# Designing a minibinder for a probable dihydroxyacetone kinase regulator

The target, a probable dihydroxyacetone kinase regulator from Blautia: MKKRISQTNIQVKQDMYKALLRLMGDKAFSSISVSDITSEANVSRMSFYRNYNAIEDILTEHLVEVVEEYRAKESDTESKTVFYEKKYMLRCFRFFYLHREFIDALITAGMGDLFLAKITEYLIQKWIDVEKGTREENLRISAFAGAIYNMYREWSKGDFLELPEDVATILYDLRKQTG

The starting binder, 77 residues long: HHHDDDDELNEMLRRRLRFAGADAAEAKATGDASPAARARLRRRIRKILSESSLSSSSMLSTLEPEQREGVLELLSE

Predicted starting complex, target first:
Amino acid sequence: MKKRISQTNIQVKQDMYKALLRLMGDKAFSSISVSDITSEANVSRMSFYRNYNAIEDILTEHLVEVVEEYRAKESDTESKTVFYEKKYMLRCFRFFYLHREFIDALITAGMGDLFLAKITEYLIQKWIDVEKGTREENLRISAFAGAIYNMYREWSKGDFLELPEDVATILYDLRKQTG
Amino acid sequence: HHHDDDDELNEMLRRRLRFAGADAAEAKATGDASPAARARLRRRIRKILSESSLSSSSMLSTLEPEQREGVLELLSE
Repeated sequence: MKKRISQTNIQVKQDMYKALLRLMGDKAFSSISVSDITSEANVSRMSFYRNYNAIEDILTEHLVEVVEEYRAKESDTESKTVFYEKKYMLRCFRFFYLHREFIDALITAGMGDLFLAKITEYLIQKWIDVEKGTREENLRISAFAGAIYNMYREWSKGDFLELPEDVATILYDLRKQTG
Repeated sequence: HHHDDDDELNEMLRRRLRFAGADAAEAKATGDASPAARARLRRRIRKILSESSLSSSSMLSTLEPEQREGVLELLSE
């Protein structure tokens, strides 16, 4: 009983997520209704309200899943300082490329600040293991997160012309110049 | 004065083309890419080819067959 209901909810949520992304290809996020989503997903309106309070929740819940996917693929043996290495930046931009349709949908919906917040939270956790760092260190991490975020936006606007390794190299070289 | 800069640029463009070609092959194989996603990939490929000093035929010959077929389908649209 519980297991079948849980699997049904997972599938219904996935169907509504895919429906939302398809609808965003045709109309502004602010113009999309619950009825649009449930009709496109071939699910009931009750299914929407059982799972979500607002349409935005479809995107914020998916963002949690994407962040968890990234964390699950990491090696636990990596040093805290490894995330400033070029290979770490490459892994980051490859992951953004993999999820580019979702990330772009999130930004188009006016929720790019949540993507930036997740980048910032991740870097703080990786940089500051046991205790919070100084205010200066937090500002530096926030600036670095902002650079990653803004580079993604520009890369997407350019139709991802550069390879992920090229984007990562640009970020790495920029860090060295300021370092 | 030297052609070393052109060789380096063309090698960079070949790498970009192979990366785009993989996406083109996937789009052809699945049939799931939206019109917007296809248009975006097409624009990227056209820009790569336009910046090369080599012919489009020469550049495309560096791709695996499946990638080349995907690219040619996109460009024919």

The target site centres on a loop made of Asp159, Phe160, Leu161, Glu162 and Leu163. Surrounding helices contribute Tyr97, Arg100, Asp104, Ser156, Lys157, Pro164 and Asp166, so the surface mixes hydrophobic side chains with charged ones, mostly acidic. The binder faces it with its first two helices.

All structures and binding outcomes described here come from computation, not from measurement. Each round makes one substitution in the running best, initially the starting binder, and compares the result with it.

## Round 1: Arginine 16 to leucine

Arg16, in the binder's first helix, lies against target Leu161, Glu162 and Leu163 and forms a salt bridge with Asp166. What happens with leucine in its place?

Prediction: The substitution is expected to reduce affinity sharply, and the starting binder remains the running best. The variant cannot be placed reliably on the target. Leucine is shorter and uncharged, so loss of the salt bridge is a likely cause.

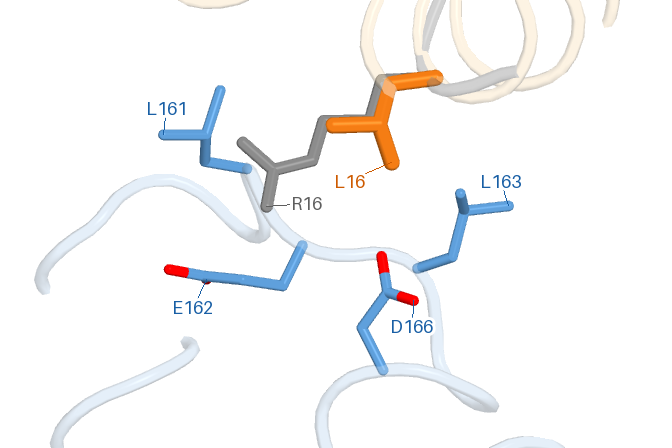
Arginine 16 (gray) to leucine (orange), overlaid on the earlier pose, with target Leu161, Glu162, Leu163 and Asp166 in blue. Throughout, dashed lines are the polar contacts of just the one model drawn; the discussion ignores those that don't recur across predictions.

## Round 2: Arginine 16 to serine

Binder Arg16 still runs along the target loop to Asp166. How does a small, polar serine fare there?

Prediction: Serine is predicted to be harmful and is not kept. No dependable binding arrangement emerges, probably because serine supplies neither arginine's reach nor its charge.

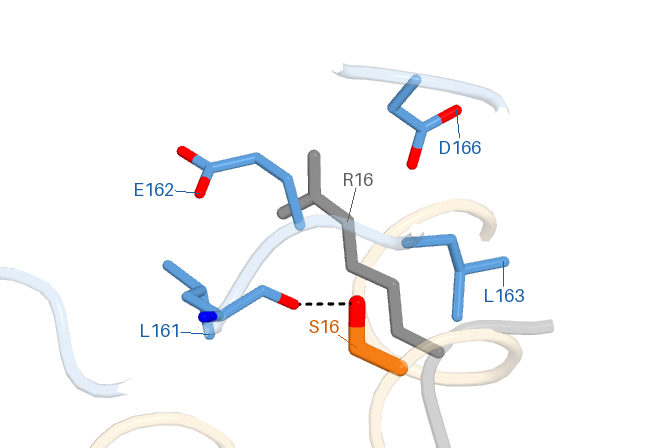
Arginine 16 to serine, beside target Leu161, Glu162, Leu163 and Asp166.

## Round 3: Aspartate 32 to lysine

Asp32 sits in a binder loop and has no lasting contact with the target. What does reversing its charge do?

Prediction: Lysine is expected to enhance affinity greatly, and this design becomes the running best. Lys32 makes no lasting contact either. Elsewhere, binder Arg43 settles against target Asp159, while binder Arg15 loses its salt bridge to Asp166 and binder Arg44 its hydrogen bond to the Phe160 backbone. These shifts do not readily explain the gain, though a more positive binder may suit the acidic site.

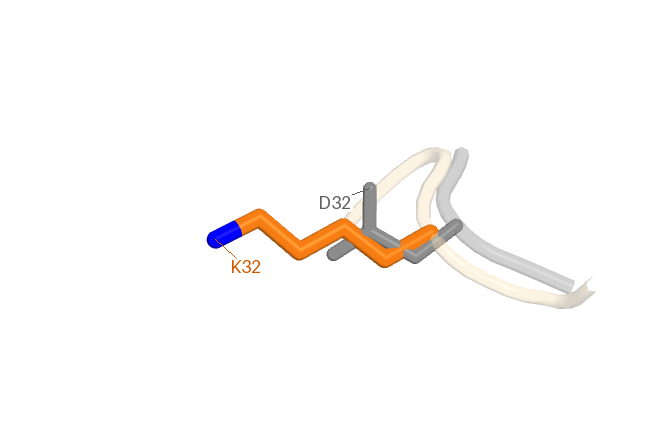
Aspartate 32 to lysine, with no target residue near enough to show.

## Round 4: Lysine 47 to arginine

Lys47, in the binder's second helix, rests against target Leu161. What follows from exchanging one positive side chain for another?

Prediction: Arginine is predicted to be very harmful, so Lys47 stays. The variant's position on the target is uncertain. Its broad guanidinium group may fit poorly where lysine's slim chain meets Leu161.

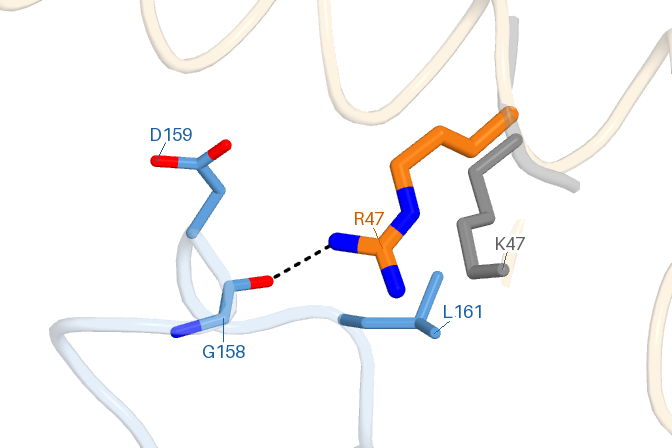
Lysine 47 to arginine, near target Gly158, Asp159 and Leu161.

## Round 5: Aspartate 23 to phenylalanine

Asp23, in the binder's first helix, touches and hydrogen-bonds to target Tyr97 and forms a salt bridge with Arg100. How does an aromatic ring compare?

Prediction: The ring is expected to reduce affinity substantially and is dropped. No reliable complex is found. Phenylalanine could in principle lie against a tyrosine, but it cannot replace either polar interaction, which probably accounts for the loss.

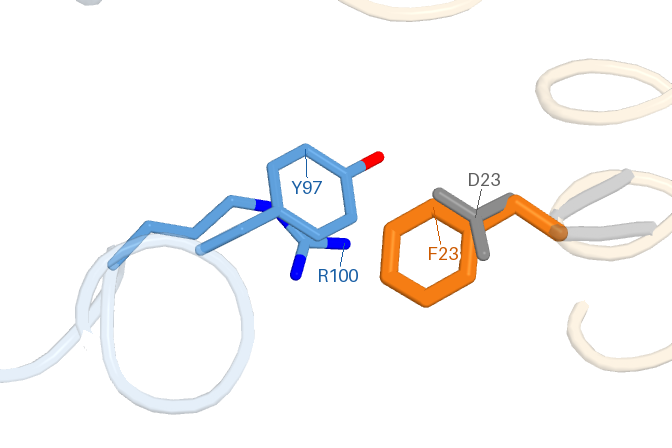
Aspartate 23 to phenylalanine, overlaid on the earlier pose beside target Tyr97 and Arg100.

## Round 6: Serine 34 to threonine

Ser34, in a binder loop, only grazes target Glu101. Does threonine's extra methyl group matter?

Prediction: The substitution is predicted to be harmless but no real help, and the running best keeps serine. Thr34 grazes Glu101 just as lightly, suggesting that the methyl finds little to interact with.

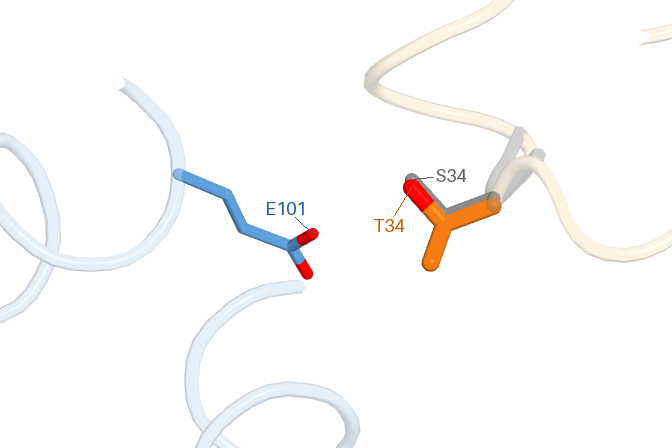
Serine 34 to threonine, next to target Glu101.

## Round 7: Phenylalanine 19 to methionine

Phe19, in the binder's first helix, nestles against target Tyr97, Leu163 and Pro164. What is the effect of a flexible hydrophobic side chain here?

Prediction: Methionine is expected to reduce affinity steeply, so Phe19 is retained. The variant has no well-defined placement. A flat, rigid ring probably covers this patch in a way that a thin, mobile chain cannot.

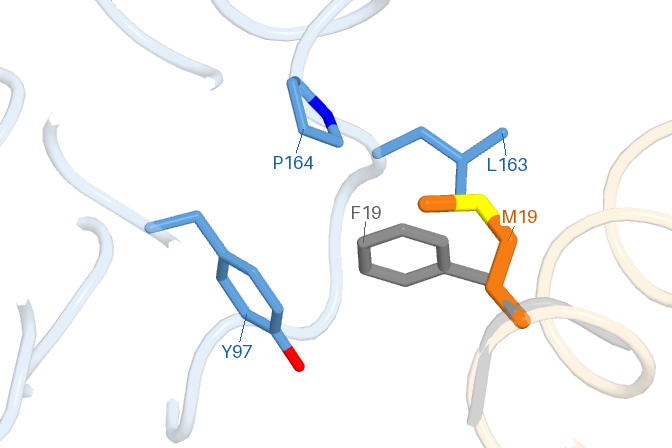
Phenylalanine 19 to methionine, overlaid on the earlier pose with target Tyr97, Leu163 and Pro164.

## Round 8: Arginine 16 to methionine

Binder Arg16 contacts target Leu161, Glu162 and Leu163 while pairing with Asp166. What if the side chain is long and unbranched but neutral?

Prediction: This is predicted to be very harmful, and arginine stays. The modelled complex is too uncertain to give contacts. Methionine resembles arginine's nonpolar stem, so the result points to the charged tip as important.

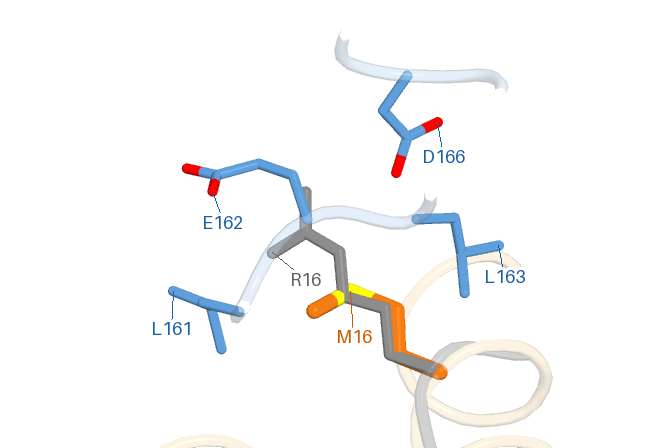
Arginine 16 to methionine, overlaid on the earlier pose with target Leu161, Glu162, Leu163 and Asp166.

## Round 9: Glutamate 51 to methionine

Glu51, in the binder's second helix, makes glancing contact with target Leu161. How does methionine do here?

Prediction: Methionine is predicted to be helpful and joins Lys32 in the running best. Its contact with Leu161 remains marginal, so added packing is not an evident explanation. The benefit may come from removing a negative charge near the target's acidic loop.

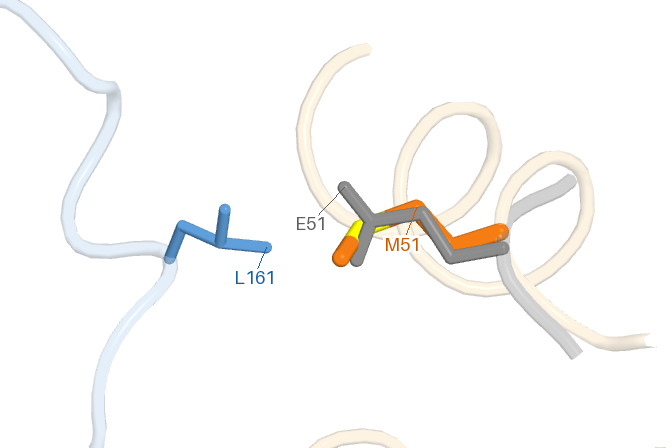
Glutamate 51 to methionine, beside target Leu161.

## Round 10: Phenylalanine 19 to leucine

The ring of binder Phe19 meets target Tyr97, Leu163 and Pro164. What does a branched aliphatic side chain do in its place?

Prediction: Leucine is expected to reduce affinity and is not carried forward. It keeps the contacts with Tyr97 and Leu163 but misses Pro164. Elsewhere, binder Arg44 comes against target Asp159, and binder Lys32 approaches the similarly charged target Lys18. Incomplete coverage of the hydrophobic patch is the likely cost, perhaps with some repulsion between the lysines.

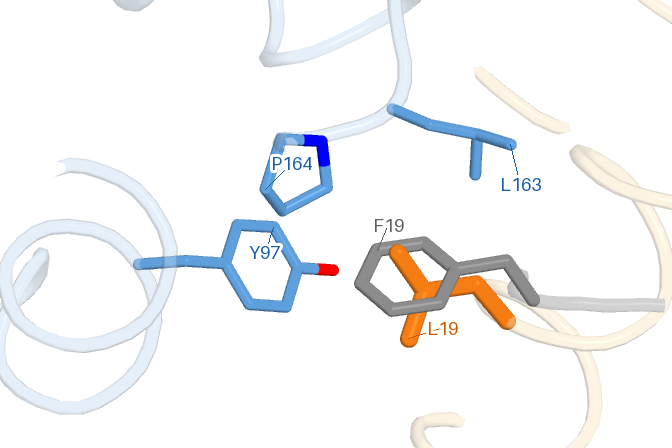
Phenylalanine 19 to leucine, with target Tyr97, Leu163 and Pro164.

## Round 11: Arginine 16 to phenylalanine

Binder Arg16 touches target Leu161, Glu162 and Leu163 as well as its charge partner, Asp166. How does a large aromatic residue fare?

Prediction: Phenylalanine is predicted to be very harmful, leaving the running best unchanged. No trustworthy binding mode appears. Hydrophobic bulk apparently cannot make up for the salt bridge, even beside two leucines.

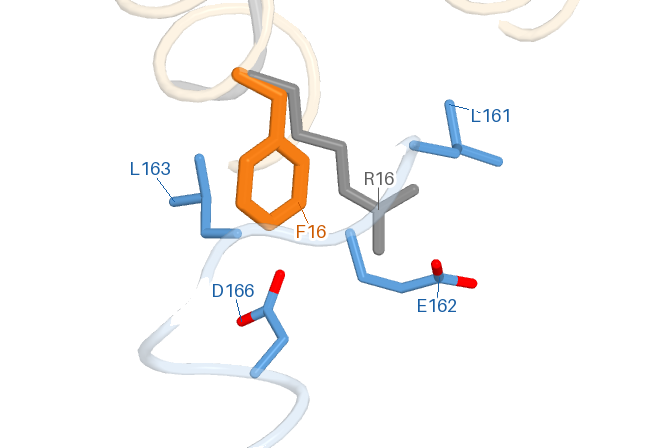
Arginine 16 to phenylalanine, overlaid on the earlier pose with target Leu161, Glu162, Leu163 and Asp166.

## Round 12: Serine 61 to alanine

Ser61, in the binder's third helix, has no consistent contact with the target. What comes of removing its hydroxyl group?

Prediction: Affinity is expected to stay about the same, and serine is kept. Ala61 likewise does not engage the target, which may be why it matters little. Binder Arg43 loses its close packing against target Asp159, at no apparent cost.

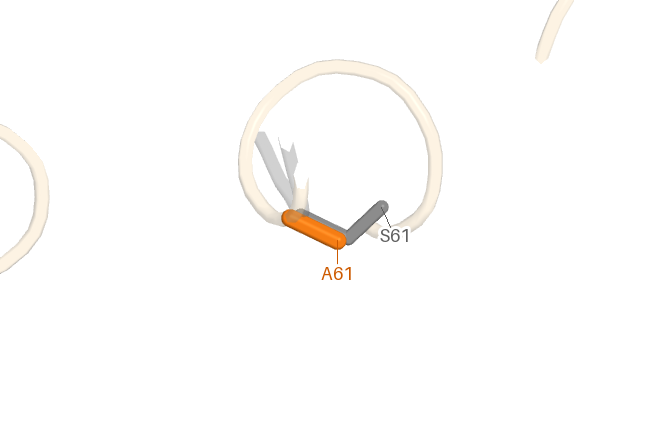
Serine 61 to alanine, with no target residue close enough to draw.

## Round 13: Arginine 44 to lysine

Arg44, in the binder's second helix, lies against target Tyr97, Phe160 and Leu161. It hydrogen-bonds to Tyr97 and the Asp159 backbone, and sits near the target's positive Arg100. What changes with lysine?

Prediction: The substitution is expected to reduce affinity greatly and is discarded. Lys44 still hydrogen-bonds to Tyr97 and touches Phe160 and Leu161, but it no longer packs against Tyr97, and its backbone hydrogen bond moves to Phe160. Binder Arg43 also loses its packing against Asp159. Arginine's flat, multiply hydrogen-bonding head seems worth more than any relief from repulsion by Arg100.

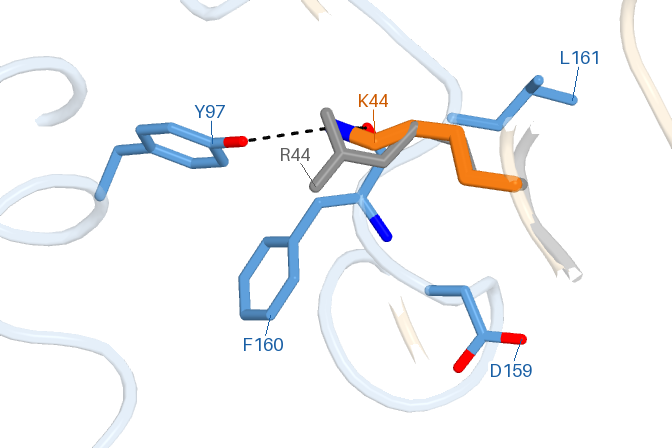
Arginine 44 to lysine, among target Tyr97, Asp159, Phe160 and Leu161.

## Round 14: Arginine 40 to phenylalanine

Arg40, in the binder's second helix, forms salt bridges with target Asp104 and Asp159, hydrogen-bonds to the side chain and backbone of Ser156, and leans on Phe160. What does phenylalanine do here?

Prediction: It is predicted to be very harmful, so Arg40 remains. The variant finds no convincing position on the target. A nonpolar ring would presumably leave both aspartates and the serine without their partner.

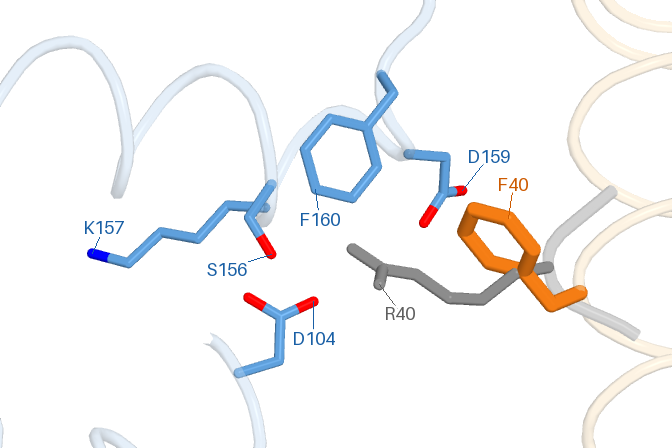
Arginine 40 to phenylalanine, with target Asp104, Ser156, Lys157, Asp159 and Phe160.

## Round 15: Isoleucine 48 to lysine

In the running best, Ile48 of the second helix only brushes target Leu161. What is the effect of a positive charge at this position?

Prediction: Lysine is expected to reduce affinity severely and is not adopted. Its contacts cannot be assigned with confidence, and isoleucine's light contact hardly explains so large a loss. Lysine may bring charge into hydrophobic surroundings or disturb the binder's own packing.

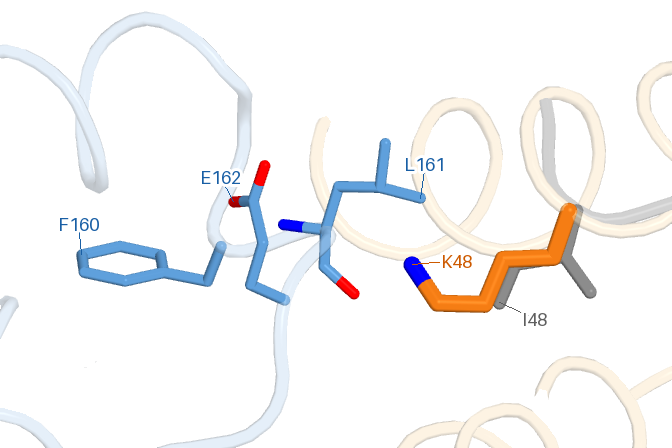
Isoleucine 48 to lysine, overlaid on the earlier pose near target Phe160, Leu161 and Glu162.

## Round 16: Phenylalanine 19 to glycine

Binder Phe19 covers target Tyr97, Leu163 and Pro164. What happens with no side chain there?

Prediction: Glycine is predicted to be very harmful, and the ring stays. The bound arrangement becomes uncertain. Glycine probably leaves the patch uncovered and may also loosen the helix.

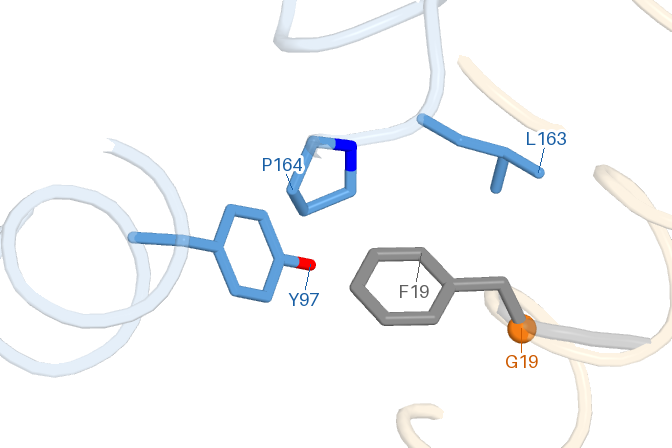
Phenylalanine 19 to glycine, overlaid on the earlier pose with target Tyr97, Leu163 and Pro164.

## Round 17: Methionine 12 to arginine

Met12, in the binder's first helix, makes no sustained contact with the target. How does arginine compare?

Prediction: Arginine is expected to enhance affinity and enters the running best. Arg12 gains no sustained contact, so direct interactions do not explain the result. Longer-range attraction to the acidic site is one possibility.

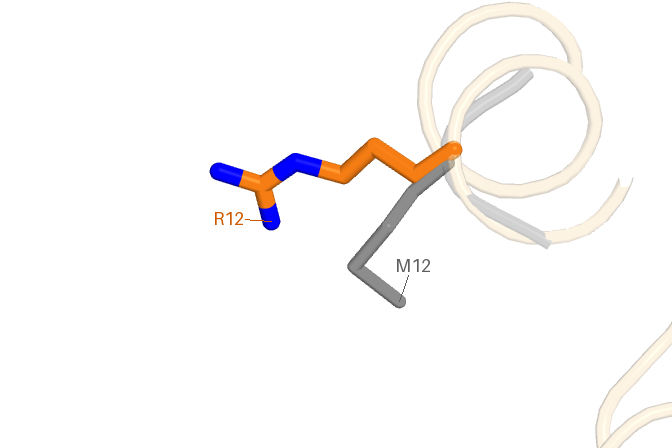
Methionine 12 to arginine, with no target residue near enough to appear.

## The final design and what the target wants

The best design overall: HHHDDDDELNERLRRRLRFAGADAAEAKATGKASPAARARLRRRIRKILSMSSLSSSSMLSTLEPEQREGVLELLSE

It carries aspartate 32 to lysine, glutamate 51 to methionine and methionine 12 to arginine. Together they are expected to enhance affinity greatly over the starting binder, and the interface is modelled with confidence.

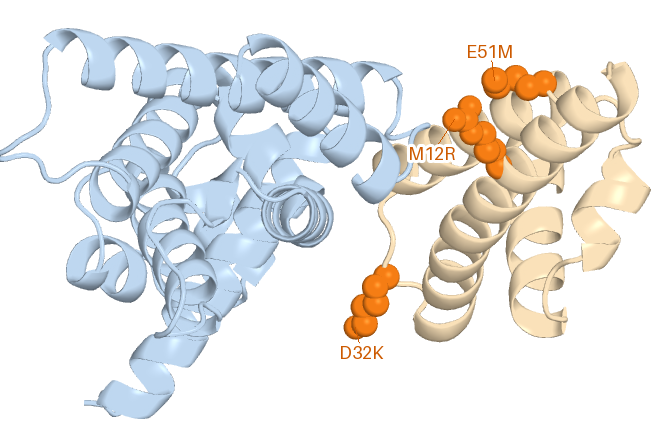
The final complex, with the target in pale blue, the binder in pale orange and the side chains that differ from the start as orange spheres.

On the binder's first helix, the predictions favor arginine at 16 to reach target Asp166, phenylalanine at 19 to cover Tyr97, Leu163 and Pro164, and aspartate at 23 to pair with Tyr97 and Arg100.

On the second helix, they favor arginine at 40 for target Asp104, Ser156 and Asp159, arginine at 44 for Tyr97 and the loop, and lysine at 47 and isoleucine at 48 beside Leu161. Binder Arg43 also forms a salt bridge with Asp159, although no substitution tests it.

The predictions argue against replacing the charged residues at 16, 23 and 40 with hydrophobic ones, giving up the ring at 19, or swapping lysine and arginine at 44 or 47. The predicted gains all arise at positions with little or no target contact, and each makes the binder's net charge more positive. That suggests preserving the central contacts and adjusting charge around them, while keeping position 48 hydrophobic.